The binder covers a patch of beta strands and neighbouring loops on RNA pyrophosphohydrolase from Sulfuracidifex. This surface mixes charged side chains, including an arginine and several acidic residues, with a histidine and a few hydrophobic groups. The binder, a 64-residue miniprotein, meets it with two helices.

Target sequence: MNDYRRTCLAIVRKKGEFLMFLKKKGLGEGYYNFPGGKVEKGEKPCECAVRELKEETCLNGEELEKVGEITYRLDDGEISQMSIYEIKKYNGELCESDEGRPLWVKEIPLDKMWEDDKVWIPMVMSGKKVKCEFLFSSDWKQYHGGECKEASF

Starting binder sequence: QQLPIEERKKDVIRRAREELQEAEAAGDKPRAERAARALLEILRAVQEGNVDKAYEVLEEVLRQ

All structures and binding changes described here are computational predictions rather than experimental observations.

At the start, binder helix 1 touches the target through Arg17, Leu20 and Glu24, and helix 2 through Leu39, Leu40, Leu43, Arg44 and Gln47. Each mutant of the binder is compared with the parent sequence, meaning the best design up to that point.

## Mutant 1: R44Q

Q: What happens when binder Arg44, on helix 2, becomes glutamine?

A: R44Q ranks worse and is dropped. In the parent sequence, Arg44 lies against target Arg73 and forms a salt bridge with target Glu133. The mutant cannot be placed reliably on the target, so its contacts are unknown, but neutral glutamine cannot supply that charge pairing.

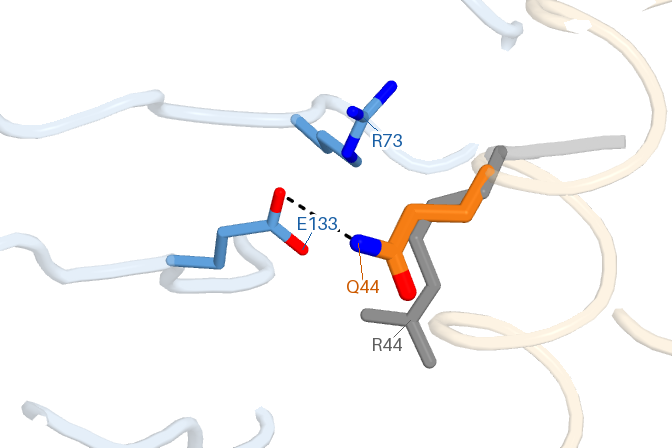
R44Q, with the old side chain in gray, the new one in orange, and target Arg73 and Glu133 in blue. Throughout, dashed lines are the polar contacts of just the one model drawn; some don't hold up in repeat predictions, and the text doesn't count them.

## Mutant 2: L43W

Q: How does tryptophan fare in place of binder Leu43, on helix 2?

A: The predicted effect of L43W is negative, so leucine stays. Leu43 rests against target Arg73. No dependable complex emerges for the mutant, though a plausible reading is that the large indole ring has too little room here.

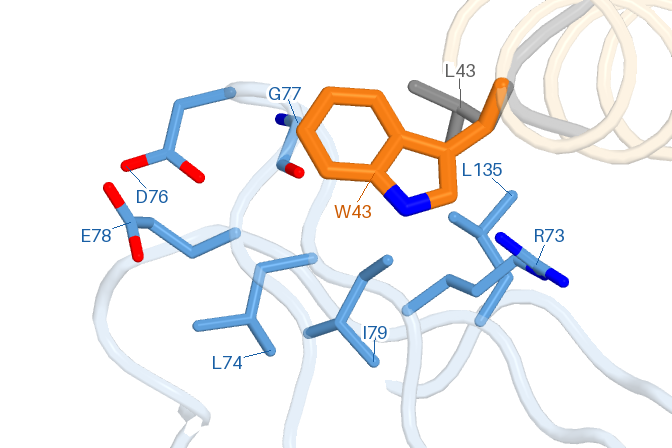
L43W laid onto the parent sequence's pose, with target residues including Arg73, Ile79 and Leu135.

## Mutant 3: R17Q and E24Y

Q: What follows from changing two helix 1 residues, Arg17 to glutamine and Glu24 to tyrosine?

A: With R17Q and E24Y, the design is expected to be a weaker binder, and neither mutation is kept. Binder Arg17 touches target Asp75 and hydrogen-bonds to its backbone, while binder Glu24 hydrogen-bonds to target His144. The mutant's placement is uncertain, and either mutation, or both, could be responsible.

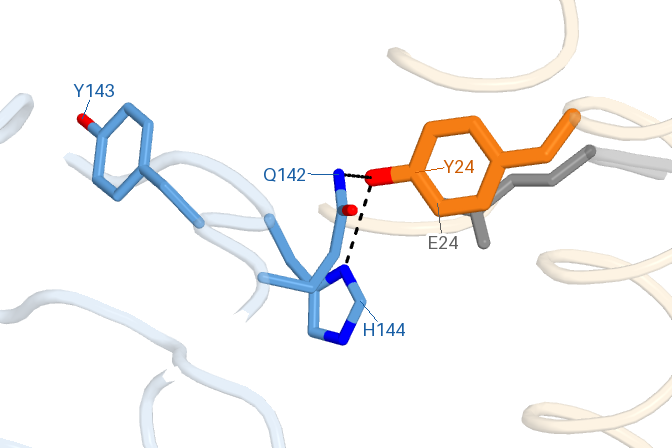
E24Y, with target Gln142, Tyr143 and His144.

## Mutant 4: R44D

Q: What does reversing the charge at binder position 44 do?

A: R44D ranks worse, leaving the parent sequence unchanged. Arginine pairs with target Glu133, whereas aspartate would bring a like charge toward it. Aspartate might in principle attract target Arg73, but there is no trustworthy structure to show such a pairing.

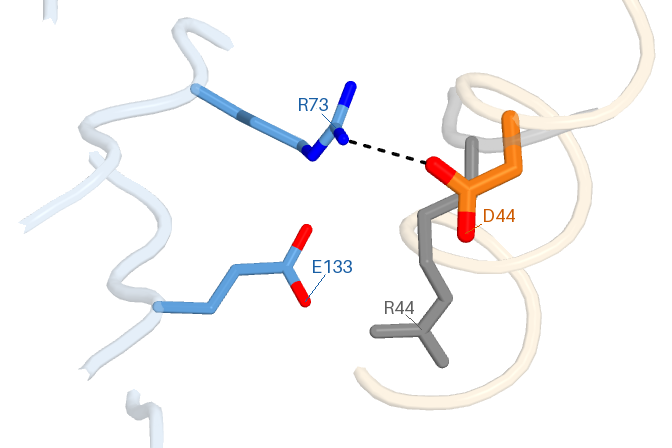
R44D, with target Arg73 and Glu133.

## Mutant 5: Q47S

Q: What if binder Gln47, on helix 2, is shortened to serine?

A: Q47S ranks better and joins the parent sequence. Glutamine hydrogen-bonds to target Arg73 and leans on target Ile79. Serine, with its small hydroxyl side chain, keeps a hydrogen bond to Arg73 but gives up Ile79. The contacts alone do not explain the gain.

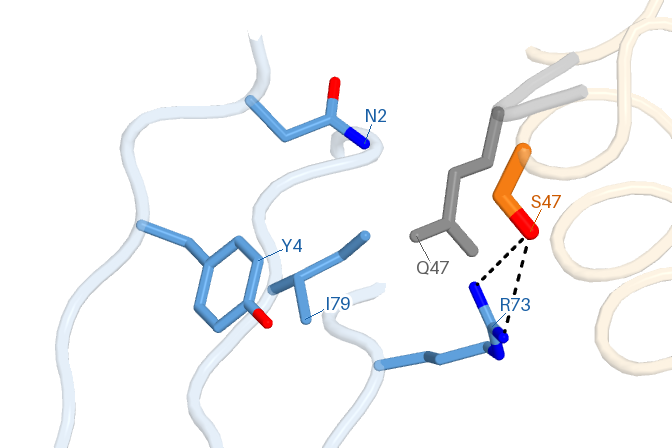
Q47S, with target Asn2, Tyr4, Arg73 and Ile79.

## Mutant 6: E24R

Q: How does the design respond to arginine in place of binder Glu24?

A: E24R has a negative predicted effect and is set aside. Glutamate can accept a hydrogen bond from target His144, while the arginine side chain is a positively charged donor. That switch may suit the histidine poorly, although the new contacts cannot be assigned.

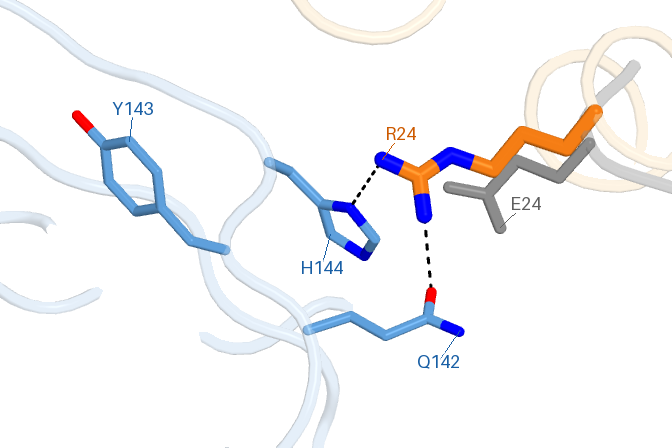
E24R, with target Gln142, Tyr143 and His144.

## Mutant 7: L40K

Q: What comes of replacing binder Leu40, on helix 2, with lysine?

A: The L40K mutant is expected to be a much weaker binder, so Leu40 remains. Leucine sits against target Arg73 and Glu133, whose charged tips are carried on nonpolar stems. The mutant's binding geometry is unresolved, but lysine may spoil this close fit and put a positive charge too near Arg73.

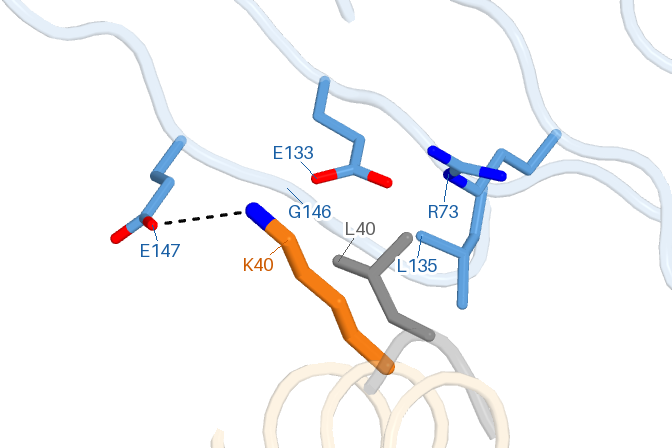
L40K, with target residues including Arg73, Glu133 and Leu135.

## Mutant 8: R44K

Q: How does lysine compare with arginine at binder position 44?

A: R44K ranks far worse and is discarded. Arg44 makes its salt bridge to target Glu133 in the parent sequence, while the mutant yields no reliable arrangement. Since lysine is also positive, charge alone seems insufficient. Arginine's longer reach and flat guanidinium group, which offers several hydrogen bond donors, may matter too.

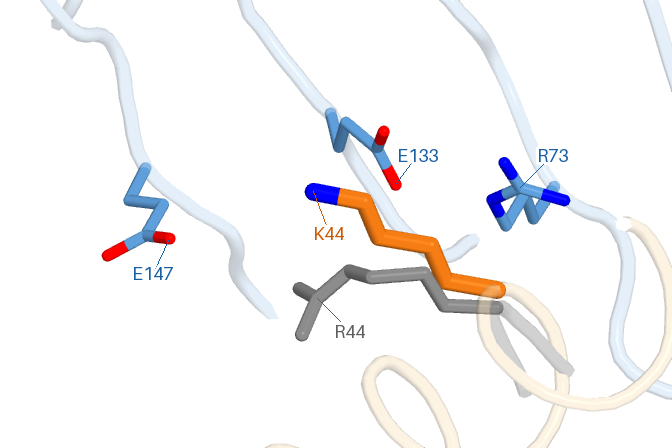
R44K, with target Arg73, Glu133 and Glu147.

## Mutant 9: E24A

Q: What is the effect of trimming binder Glu24 to alanine?

A: For E24A the predicted effect is negative, and glutamate is retained. A methyl group cannot reproduce the hydrogen bond to target His144. Although the mutant's position on the target is uncertain, this result and E24R together suggest that the bond is useful.

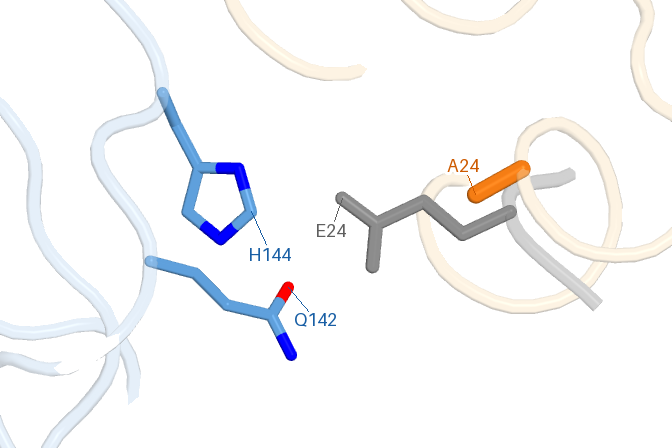
E24A, with target Gln142 and His144.

## Mutant 10: L43D

Q: What happens with aspartate at binder position 43?

A: L43D ranks far worse and is not carried forward. Leu43 touches target Arg73, so an acid might look like a natural partner, yet no credible complex supports that idea. Perhaps shielding a carboxylate from water costs too much, or acidic target residues nearby repel it.

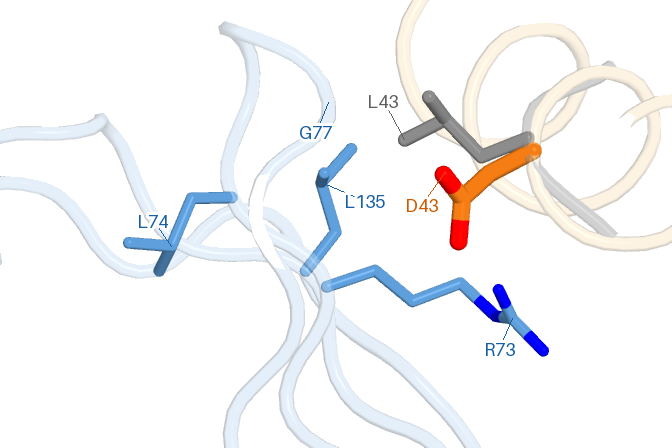
L43D laid onto the parent sequence's pose, with target Arg73, Leu74, Gly77 and Leu135.

## Mutant 11: L43S

Q: What happens with serine at binder position 43?

A: L43S has a large positive predicted effect and enters the parent sequence alongside Q47S. Where leucine only rests against target Arg73, serine keeps the contact and adds hydrogen bonding, including through backbone. A small, neutral, polar residue may engage the arginine without tryptophan's bulk or aspartate's charge.

Contacts on helix 1 change as well. Binder Ile13 now meets target Asp76 and Gly77, and binder Arg17 trades its hydrogen bond to the backbone of target Asp75 for a salt bridge with that residue. Part of the gain may therefore come from the binder settling differently.

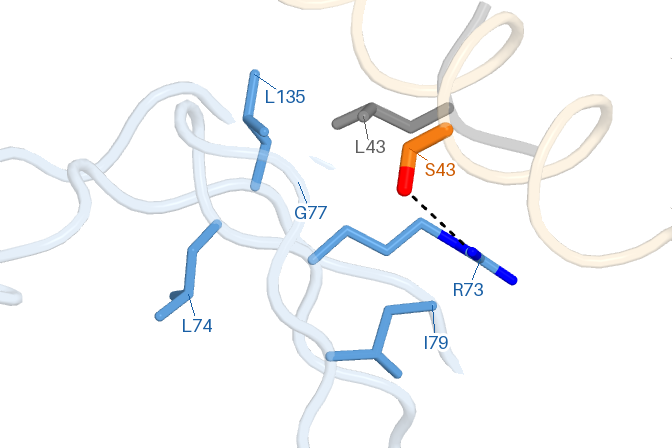
L43S, with target residues including Arg73, Gly77 and Ile79.

## Mutant 12: I13F and S47Q

Q: What if binder Ile13, on helix 1, becomes phenylalanine while Ser47 returns to glutamine?

A: Together, I13F and S47Q rank better, and both pass into the parent sequence. Phe13 lies against target Asp76 and Gly77, as isoleucine does, perhaps offering them a broader, flatter face. Gln47 keeps the hydrogen bond to target Arg73 and recovers the contact with target Ile79.

Elsewhere, binder Arg17 reverts from the salt bridge to a hydrogen bond with the backbone of target Asp75. Binder Leu40 loses touch with target Glu133, and the backbone hydrogen bond between binder Ser43 and target Arg73 disappears. Neither mutation can be credited alone, particularly as serine outranks glutamine at position 47 in an earlier setting.

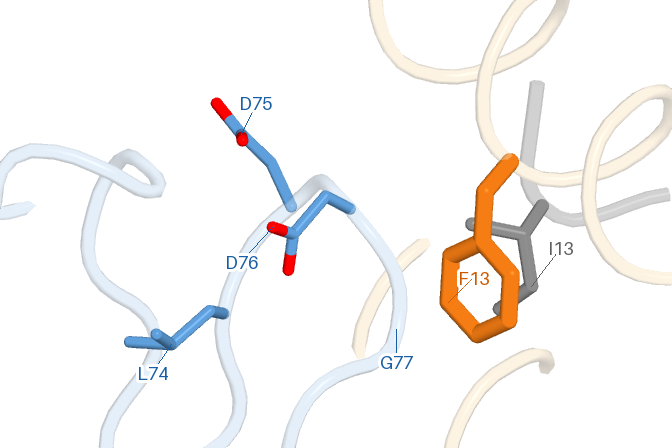
I13F, with target Leu74, Asp75, Asp76 and Gly77.

## Mutant 13: R17K

Q: How does lysine compare with arginine at binder position 17?

A: R17K ranks about the same, and the parent sequence keeps arginine. Both residues contact target Asp75, with arginine hydrogen-bonding to its backbone and lysine forming a salt bridge. These ways of holding the acidic loop appear roughly equivalent.

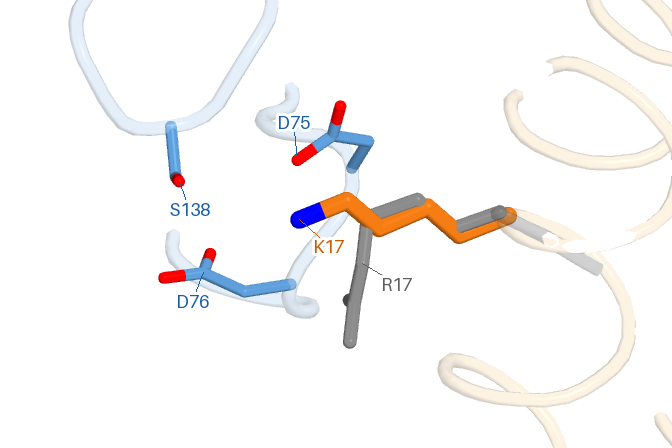
R17K, with target Asp75, Asp76 and Ser138.

## Mutant 14: R44W

Q: What does tryptophan do in place of binder Arg44?

A: R44W is expected to give a weaker binder and is dropped. Arg44 forms its salt bridge with target Glu133 while lying against target Arg73, close to a like charge. Tryptophan removes that possible repulsion, still touches Arg73 and hydrogen-bonds to Glu133. Apparently this does not make up for the lost salt bridge.

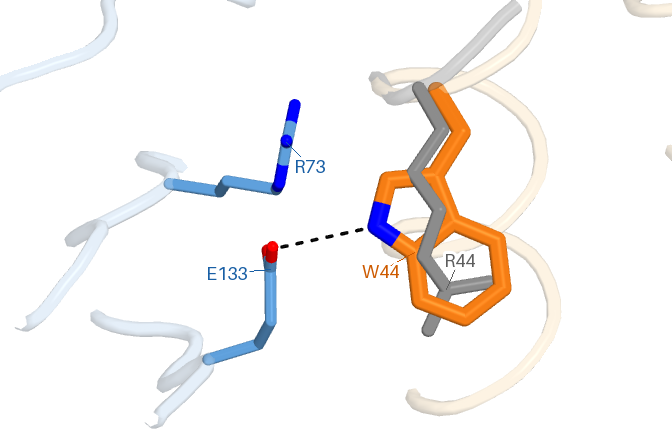
R44W, with target Arg73 and Glu133.

## Mutant 15: L20F

Q: What results from exchanging binder Leu20, on helix 1, for phenylalanine?

A: The predicted effect of L20F is negative, so leucine stays. Either side chain contacts target His144, but with phenylalanine the hydrogen bond from binder Glu24 to that histidine is lost. The larger ring probably disturbs its neighbour's interaction, consistent with the results at position 24.

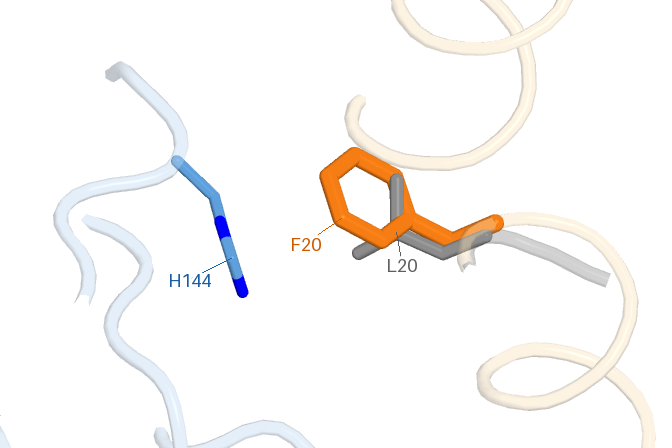
L20F, with target His144.

## Mutant 16: R44T

Q: How does threonine fare at binder position 44?

A: R44T ranks worse and is not adopted. Short, neutral threonine only grazes target Arg73 and Glu133, giving up arginine's close contact and salt bridge. Binder Gln47 gains a hydrogen bond to target Tyr4, which seems too little to compensate.

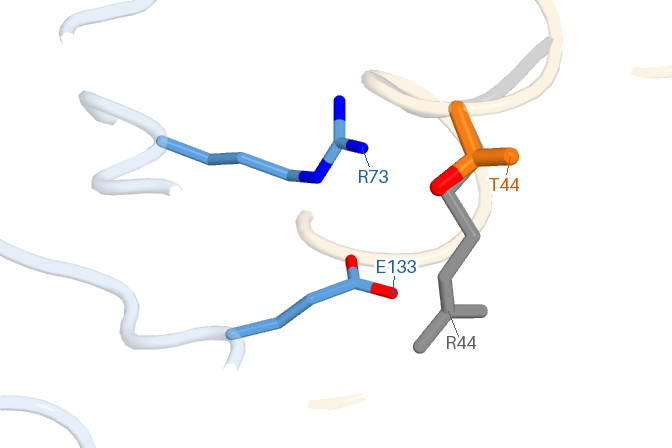
R44T, with target Arg73 and Glu133.

## Mutant 17: F13W

Q: What happens when binder Phe13 becomes tryptophan?

A: F13W has a large negative predicted effect, and phenylalanine is kept. Phe13 sits against target Asp76 and Gly77, whereas the mutant cannot be positioned with any certainty. The fused rings may be too large for a site that accepts isoleucine and phenylalanine.

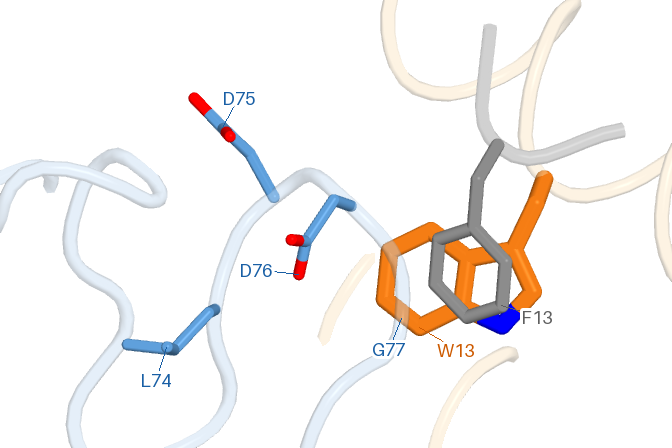
F13W, with target Leu74, Asp75, Asp76 and Gly77.

## The final design

The best design overall is mutant 12: QQLPIEERKKDVFRRAREELQEAEAAGDKPRAERAARALLEISRAVQEGNVDKAYEVLEEVLRQ

It differs from the start by I13F and L43S, since position 47 is back to glutamine. It ranks far better than the starting design, and its interface is predicted with confidence.

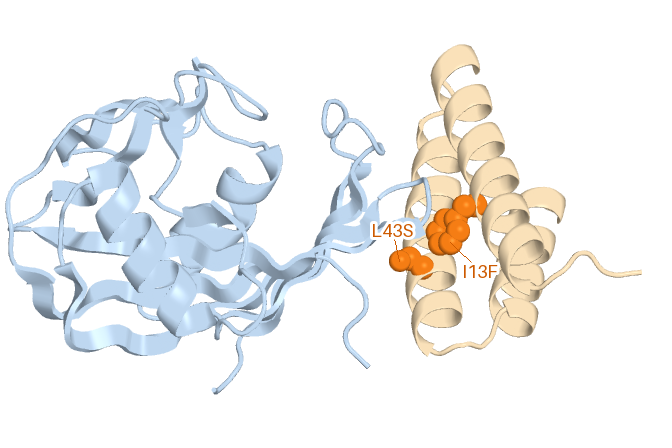
The final complex, with the target in pale blue, the binder in pale orange, and the side chains from I13F and L43S as orange spheres.

## What this target wants from a binder

On helix 2, the predictions favor residues gathered around target Arg73 and Glu133. Binder position 43 does best with small, neutral serine, which hydrogen-bonds to Arg73. At position 44, arginine pairs with Glu133 and outranks every replacement tried, even lysine. Position 40 favors hydrophobic leucine, which ends up against target Arg73 and Leu135. At position 47, glutamine and serine both hydrogen-bond to Arg73, and the choice between them is unsettled. Binder Leu39 contacts target Asp75 and Leu135 but is never varied.

On helix 1, the predictions favor a hydrophobic residue smaller than tryptophan at position 13, against target Asp76 and Gly77, and accept either arginine or lysine at position 17, beside target Asp75. Target His144 is best served by binder Leu20 for nonpolar contact together with Glu24 for a hydrogen bond.

The predictions disfavor tryptophan at binder positions 13 and 43, phenylalanine at 20, lysine at 40, aspartate at 43, and giving up either Glu24 or Arg44.